The surface this nanobody covers is mostly loop, edged by helix and a little strand, and it takes in both ends of the target chain. The target is the protein component of ribonuclease P from a bacterium of the Patescibacteria group. All structures here are computed, and each outcome rests on a predicted interface, with no affinity ever measured.

Target sequence: MLPRHHRLPLRFFRHQLQKSGRSISTLDLTLYYGSRESPESPSRLAIIISKKLIPSAVKRNLFRRQLQHHLHSLLPTIPVGYDFLILPKPSSLHLNFDQQRESLEKLFSKINTD

Starting nanobody: EVQLVESGGGLVQPGGSLRLSCAASGRTISNYNVGWFRQAPGQEREFVALIYLSGRYTDYSDSAKGRFTISRDNAKNTVYLQMNSLKPEDTGVYFCAAKGLFRRSPRYWGQGTQVTVSS

Co-folded model of the target and the binder:
């Protein structure tokens, strides 16, 4: 449930971020990111959940909504002016709702120092 | 380099309204994203609202959406929080904070203004 101005259009930006962006991985998640051309604009985020990770579309959409909820609540602590692409790894499927938030917080804390 | 001073807090009855102001000095806030945060006694500081430096985009917490409006007047170097339909759970010290591009956390914080919602 991210606001529209925080949604990353995947068609045009997925390949660019994965090829040319920076990446960070934890046990649970991989993050690709790069600065926007217009960094005064809000950061945009997308989550890609592979069919291999979660074959059921219903379960994939539920998992995506759970992660989007956490991203929305974390927006004030996420760096501005970037595009972010988040790819869950198999271990993330075992996280409960609160652990999902903690995992995302840890992921974003690795981007840069203030 | 940027000093922030909040004003406009006070005692108000449930259902009432207040308008908070965050006046900046030292540097213009036109180059910063500005947010409002609040803290009730014994609780962690929580996000309320954010306005981006262009003024075109805003973000709100779930508790603020639909009731609160953040705005900025760069000519007056001031950011506002209009709070309507106030509830007792809105009680707390309200802080404004300025966040630079590419930063996770705000760099500059005001001292806070008390908002008390009680009959």
């Amino acid at each position: 449930m991210l606001p529209r101005h925080h949604r990353l259009p995947l068609r045009f930006f997925r390949h660019q971020l994965q090829k040319s962006g920076r990446s960070i991985s934890t046990l649970d998640l991989t993050l690709y990111y790069g600065s926007r051309e217009s960094p005064e604009s809000p950061s945009r985020l997308a989550i890609i959940i592979s069919k291999k990770l979660i074959p059921s579309a219903v379960k994939r959409n539920l998992f995506r909504r759970q992660l989007q909820h956490h991203l929305h609540s974390l927006l004030p602590t996420i760096p501005v002016g970037y595009d972010f692409l988040i790819l869950p790894k198999p271990s993330s499927l075992h996280l409960n709702f609160d652990q999902q938030r903690e995992s995302l917080e840890k992921l974003f804390s690795k981007i840069n120092t203030d | 380099e940027v000093q922030l001073v909040e004003s406009g807090g006070g005692l108000v009855q449930p259902g009432g309204s207040l308008r908070l102001s965050c006046a900046a000095s030292g540097r213009t806030i036109s180059n910063y994203n500005v947010g409002w945060f609040r803290q009730a006694p014994g609780q962690e500081r929580e996000f309320v609202a954010l306005i981006y430096l262009s003024g075109r985009y805003t973000d709100y917490s779930d508790s603020a959406k639909g009731r609160f409006t953040i705005s900025r007047d760069n000519a007056k170097n001031t950011v506002y929080l209009q709070m309507n339909s106030l509830k007792p759970e809105d009680t707390g010290v309200y802080f404004c904070a300025a966040k630079g591009l590419f930063r996770r956390s705000p760099r500059y914080w005001g001292q806070g203004t008390q908002v008390t919602v009680s009959s």

Residues are numbered sequentially along each chain, without an antibody numbering scheme. In the starting model, the binder's CDR2 lies against target H5, H6, E40 and P42, and its framework residue F47 rests on target P76. CDR3 spans the target's P39, the stretch from P76 to Y82, and the C-terminal end. Every edit is made in the binder, and each design is compared with the parent, the best design so far.

What happens when CDR3 takes F102N and S105G together?

Prediction: The design comes out behind. F102 lay against target S35, P39, G81 and Y82 and shared a backbone hydrogen bond with V80, while S105 bonded to target D114. Neither replacement holds a steady contact. Binder L101 and R103 gain contacts with target E40 and T113, but binder K99 loses its bonds to the P76 and I78 backbone, and binder R104 leaves P79. The loop appears to shift, though the edits cannot be judged separately.

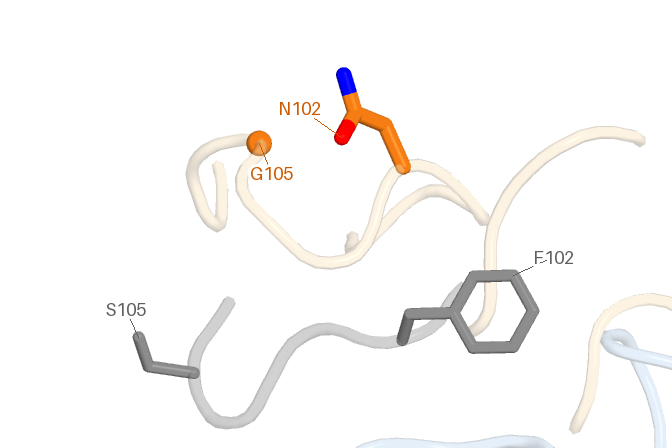
F102N and S105G, with old side chains gray and new ones orange; target residues, blue in the close-ups, are too distant to appear here. These views use one predicted model apiece and draw its polar contacts as dashes; the text counts only contacts that most of the models share.

How do L101P and R104N, also in CDR3, fare?

Prediction: A large predicted loss follows. L101 only grazed target P39, E40 and V80, whereas R104 lay along P79 and S109 and bonded to D114 through its backbone. The variant cannot be placed reliably. Proline restricts the backbone and asparagine lacks arginine's reach, so either could be responsible.

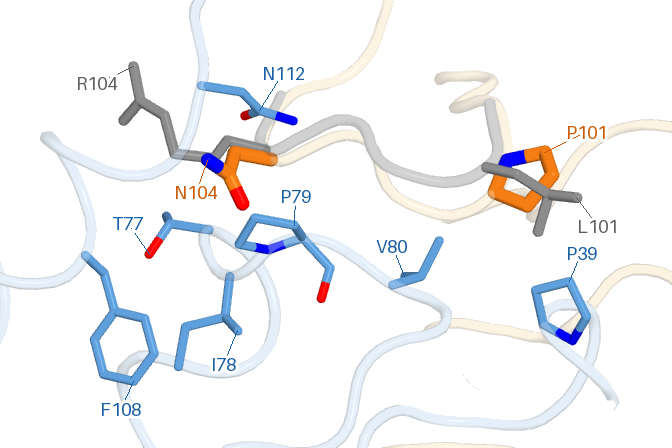
L101P and R104N, with target residues including P39, P79 and V80.

What about Y57F in CDR2 with G100F in CDR3?

Prediction: This is expected to be a much weaker binder. Y57 rested against target H5 and P42, and G100 brushed V80. With both edits, the binder's position becomes uncertain. One removes a hydroxyl, while the other puts a bulky ring where there may be no room.

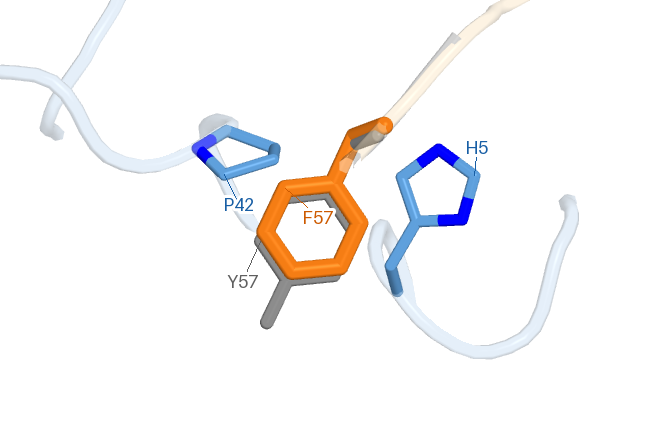
Y57F beside target H5 and P42.

How does R103Y alone affect CDR3?

Prediction: It is expected to hurt badly. R103 made only glancing contact with target I78, P79, V80, T113 and D114, yet tyrosine leaves no dependable model of the complex. A flexible, positive side chain may suit the acidic D114 nearby better than a neutral ring.

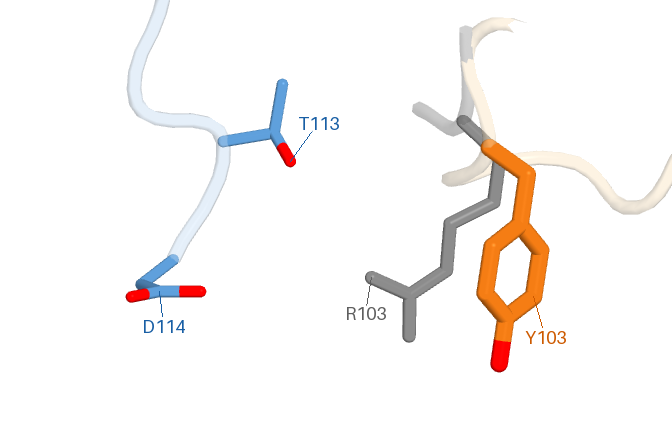
R103Y near target T113 and D114.

Where do the CDR3 edits G100N and S105T leave the design?

Prediction: Far behind in the prediction. The parent's light touch from G100 to target V80 and its bond from S105 to D114 give way to an unresolved arrangement. Threonine keeps the hydroxyl, but both edits add bulk and could alter the loop's shape.

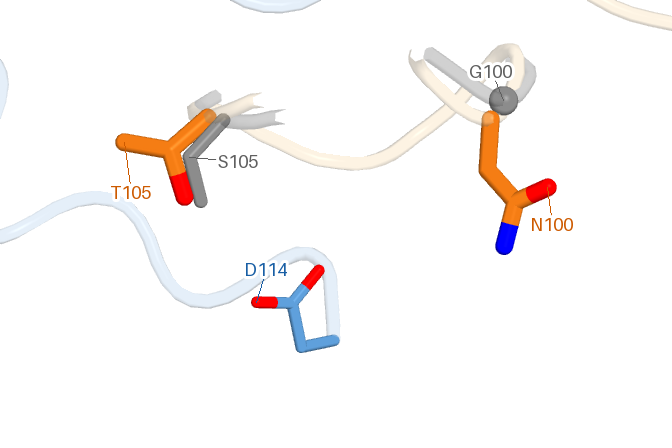
G100N and S105T, with target D114.

What does S105G do by itself?

Prediction: The predicted effect is strongly negative. Glycine removes the hydroxyl that bonded to target D114 and loosens the backbone, either of which might explain why the model no longer settles. The contacts do not explain why the loss was milder when F102N came with it.

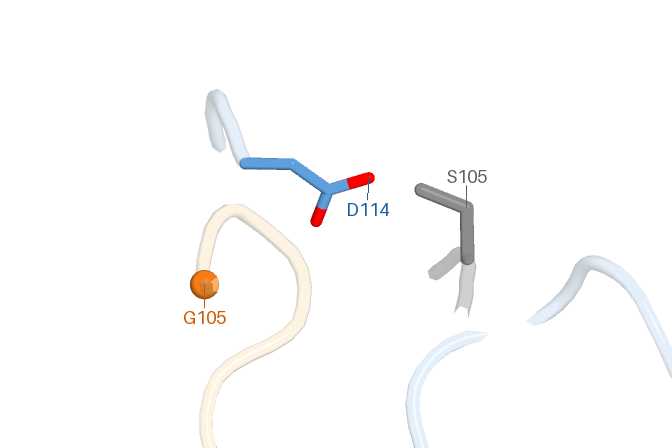
S105G next to target D114.

How do L101I and R103K in CDR3 compare with the parent?

Prediction: They bring a predicted gain. Where L101 skimmed the target, I101 sits against P39 and E40. Where R103 had only faint contacts, K103 donates a hydrogen bond to the backbone of target T113 while keeping the positive charge. Both positions engage more closely, so neither gets sole credit. This design becomes the parent.

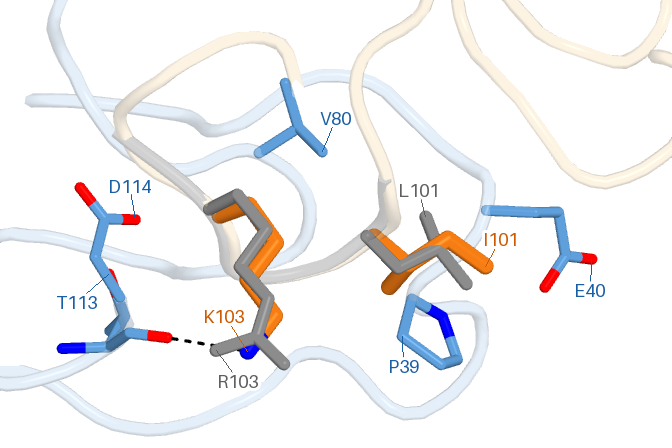
L101I and R103K among target P39, E40, V80, T113 and D114.

What follows from D59E in CDR2 and K99R in CDR3?

Prediction: The design is expected to bind far more weakly. D59 hydrogen-bonded to target H5 and H6, and K99 to the backbone of P76 and I78. Both edits preserve charge, yet the variant has no trustworthy placement. Longer side chains may overshoot these partners, at one position or both.

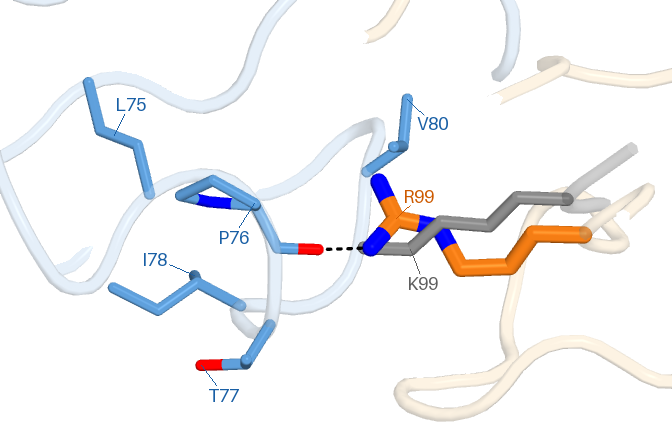
K99R with target residues L75 to I78 and V80.

What is the effect of Y52I in CDR2?

Prediction: The predicted loss is large. Y52 nestled against target P42 and V80, and with isoleucine the docking is in doubt. Aromatic rings stack well on proline, and a shorter, branched side chain probably cannot cover both residues.

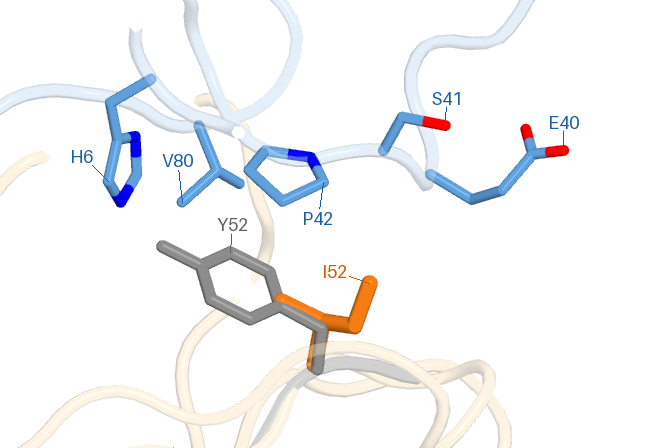
Y52I among target residues including P42 and V80.

How does the binder take D59T in CDR2 with S105N in CDR3?

Prediction: It falls well behind in the prediction. D59 bonded to target H5 and H6, and S105 to D114. The replacements are still polar, but no convincing complex emerges. Losing the carboxylate beside the histidines or enlarging the serine could each matter.

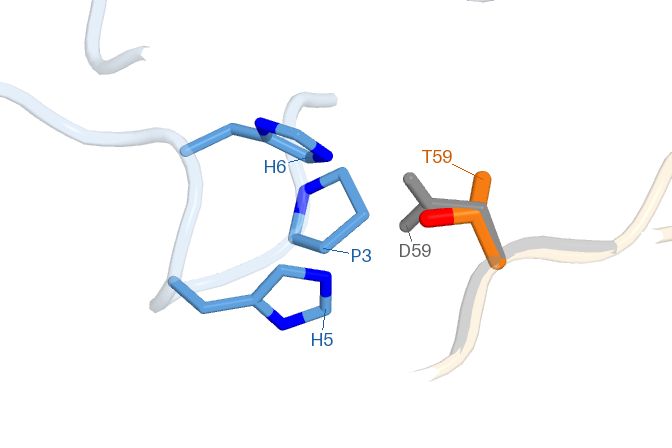
D59T facing target P3, H5 and H6.

What does K103I do in CDR3?

Prediction: It is expected to hurt severely. K103 bonded to the backbone of target T113, which an isoleucine side chain cannot do, and the binder's placement becomes unreliable. The lost charge may also count.

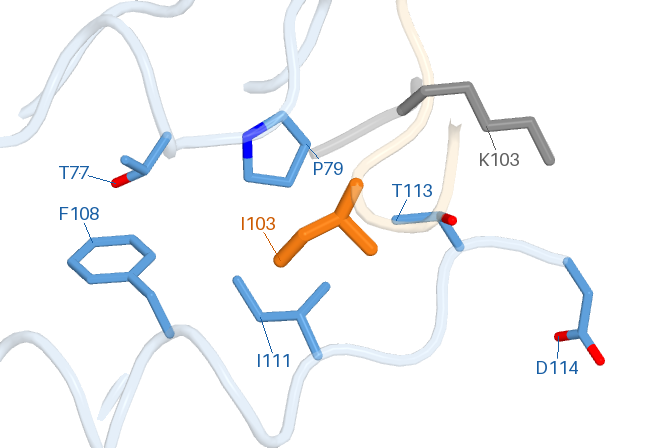
K103I with target residues including T113 and D114.

And N33A, in CDR1?

Prediction: This design comes out ahead and becomes the parent, retaining I101 and K103. Asparagine and alanine both just graze target V80, so this contact does not explain the predicted gain. A small nonpolar residue might sit more comfortably by the valine or let the neighbouring binder loops settle.

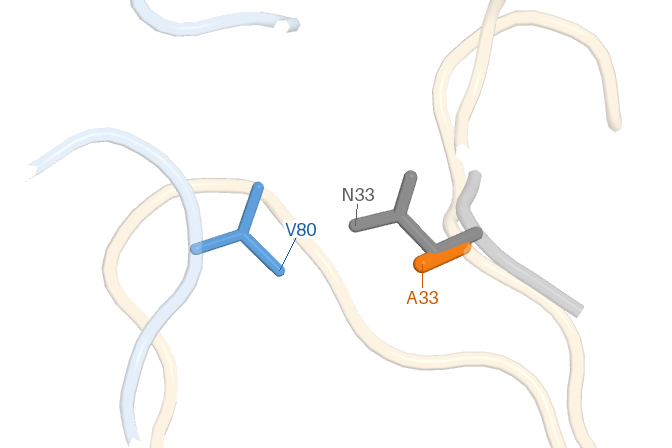
N33A near target V80.

What happens with I101G in CDR3?

Prediction: The predicted effect is sharply negative. I101 pressed against target P39 and E40, and with glycine the model finds no firm arrangement. The edit removes that nonpolar surface and probably makes the loop floppier.

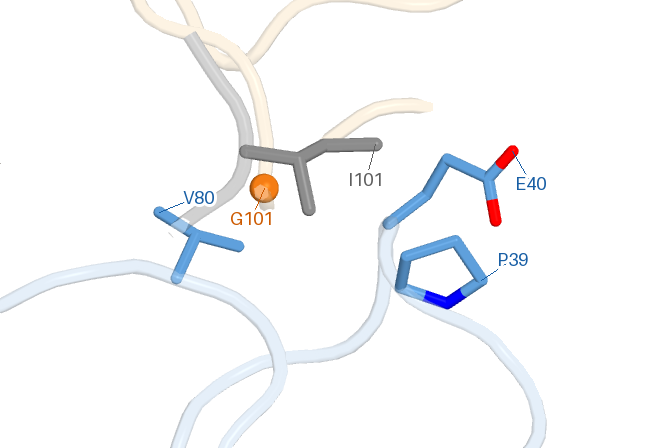
I101G with target P39, E40 and V80.

How does L53W fare in CDR2?

Prediction: A much weaker binder is expected. L53 leaned on target E40, whereas the tryptophan variant cannot be positioned with assurance. The large ring may crowd this target loop.

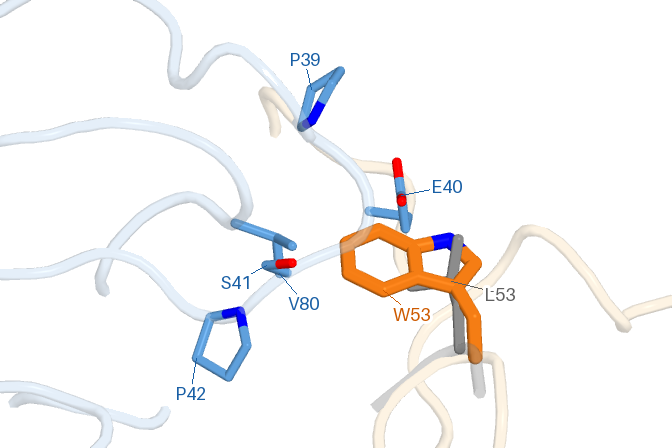
L53W beside target residues P39 to P42 and V80.

What comes of Y57R in CDR2 with F102L in CDR3?

Prediction: Together they give a large predicted loss. Y57 covered target H5 and P42, and F102 filled the space bounded by S35, P39, G81 and Y82. With both rings gone, the complex is poorly defined, and the blame cannot be divided from this design alone.

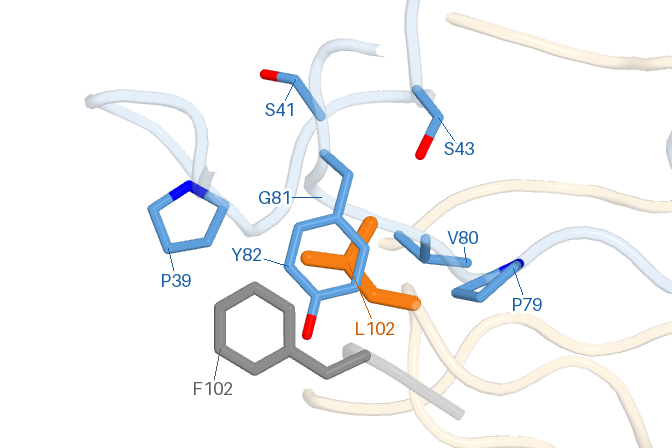
F102L among target residues including P39, V80, G81 and Y82.

What about K103L in CDR3?

Prediction: The design lands far behind in the prediction. In this parent, K103 both touches target T113 and bonds to its backbone. Leucine keeps the touch but loses the bond. Taken with the tyrosine and isoleucine results, this suggests that the position needs a flexible, positively charged hydrogen-bond donor.

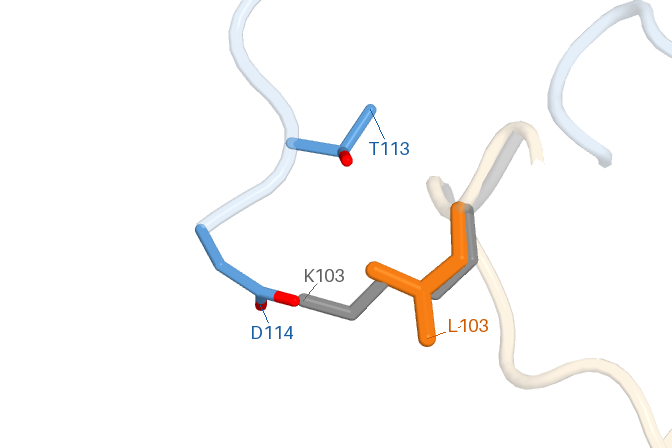
K103L next to target T113 and D114.

What does F102L do on its own?

Prediction: It is expected to hurt, though less than it did alongside Y57R. Leucine keeps the contacts with target S35, P39, G81 and Y82 and the backbone bond with V80, so it may simply fill the space less fully than a ring. The comparison suggests that Y57R added a cost of its own.

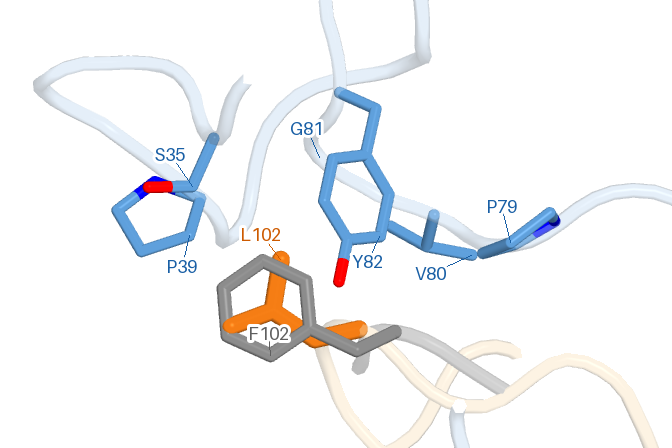
F102L with target S35, P39 and residues P79 to Y82.

The best design overall carries N33A, L101I and R103K. It comes out far ahead of the start in the prediction, and its interface is modelled with confidence.

Final nanobody: EVQLVESGGGLVQPGGSLRLSCAASGRTISNYAVGWFRQAPGQEREFVALIYLSGRYTDYSDSAKGRFTISRDNAKNTVYLQMNSLKPEDTGVYFCAAKGIFKRSPRYWGQGTQVTVSS

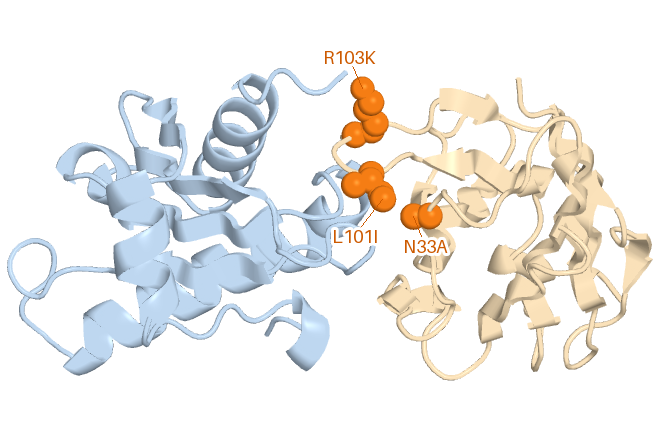
The final complex, with the target pale blue, the binder pale orange and the side chains changed from the start as orange spheres.

Against this target, the predictions favor aromatic and aliphatic side chains around the proline-containing loops. Binder F102 fits between target P39 and Y82, Y52 and Y57 lie against P42, I101 meets P39 and E40, and L53 also meets E40. Binder F47 and R104 cover target P76 and P79, and alanine is preferred to asparagine at binder position 33.

Around these, the predictions favor specific polar partners: binder D59 for target H5 and H6, K99 for the backbone of P76 and I78, and K103 for the backbone of T113. Serine is worth keeping at binder position 105, although its bond to target D114 is not among the final model's contacts.

The predictions argue against replacing the rings at binder positions 52 and 102 with aliphatic side chains, against glycine at 101 or 105, tryptophan at 53, and an uncharged hydrophobic residue at 103. The preferences for the original residues at 57, 59, 99, 100 and 104 are less certain, since these were only edited in pairs.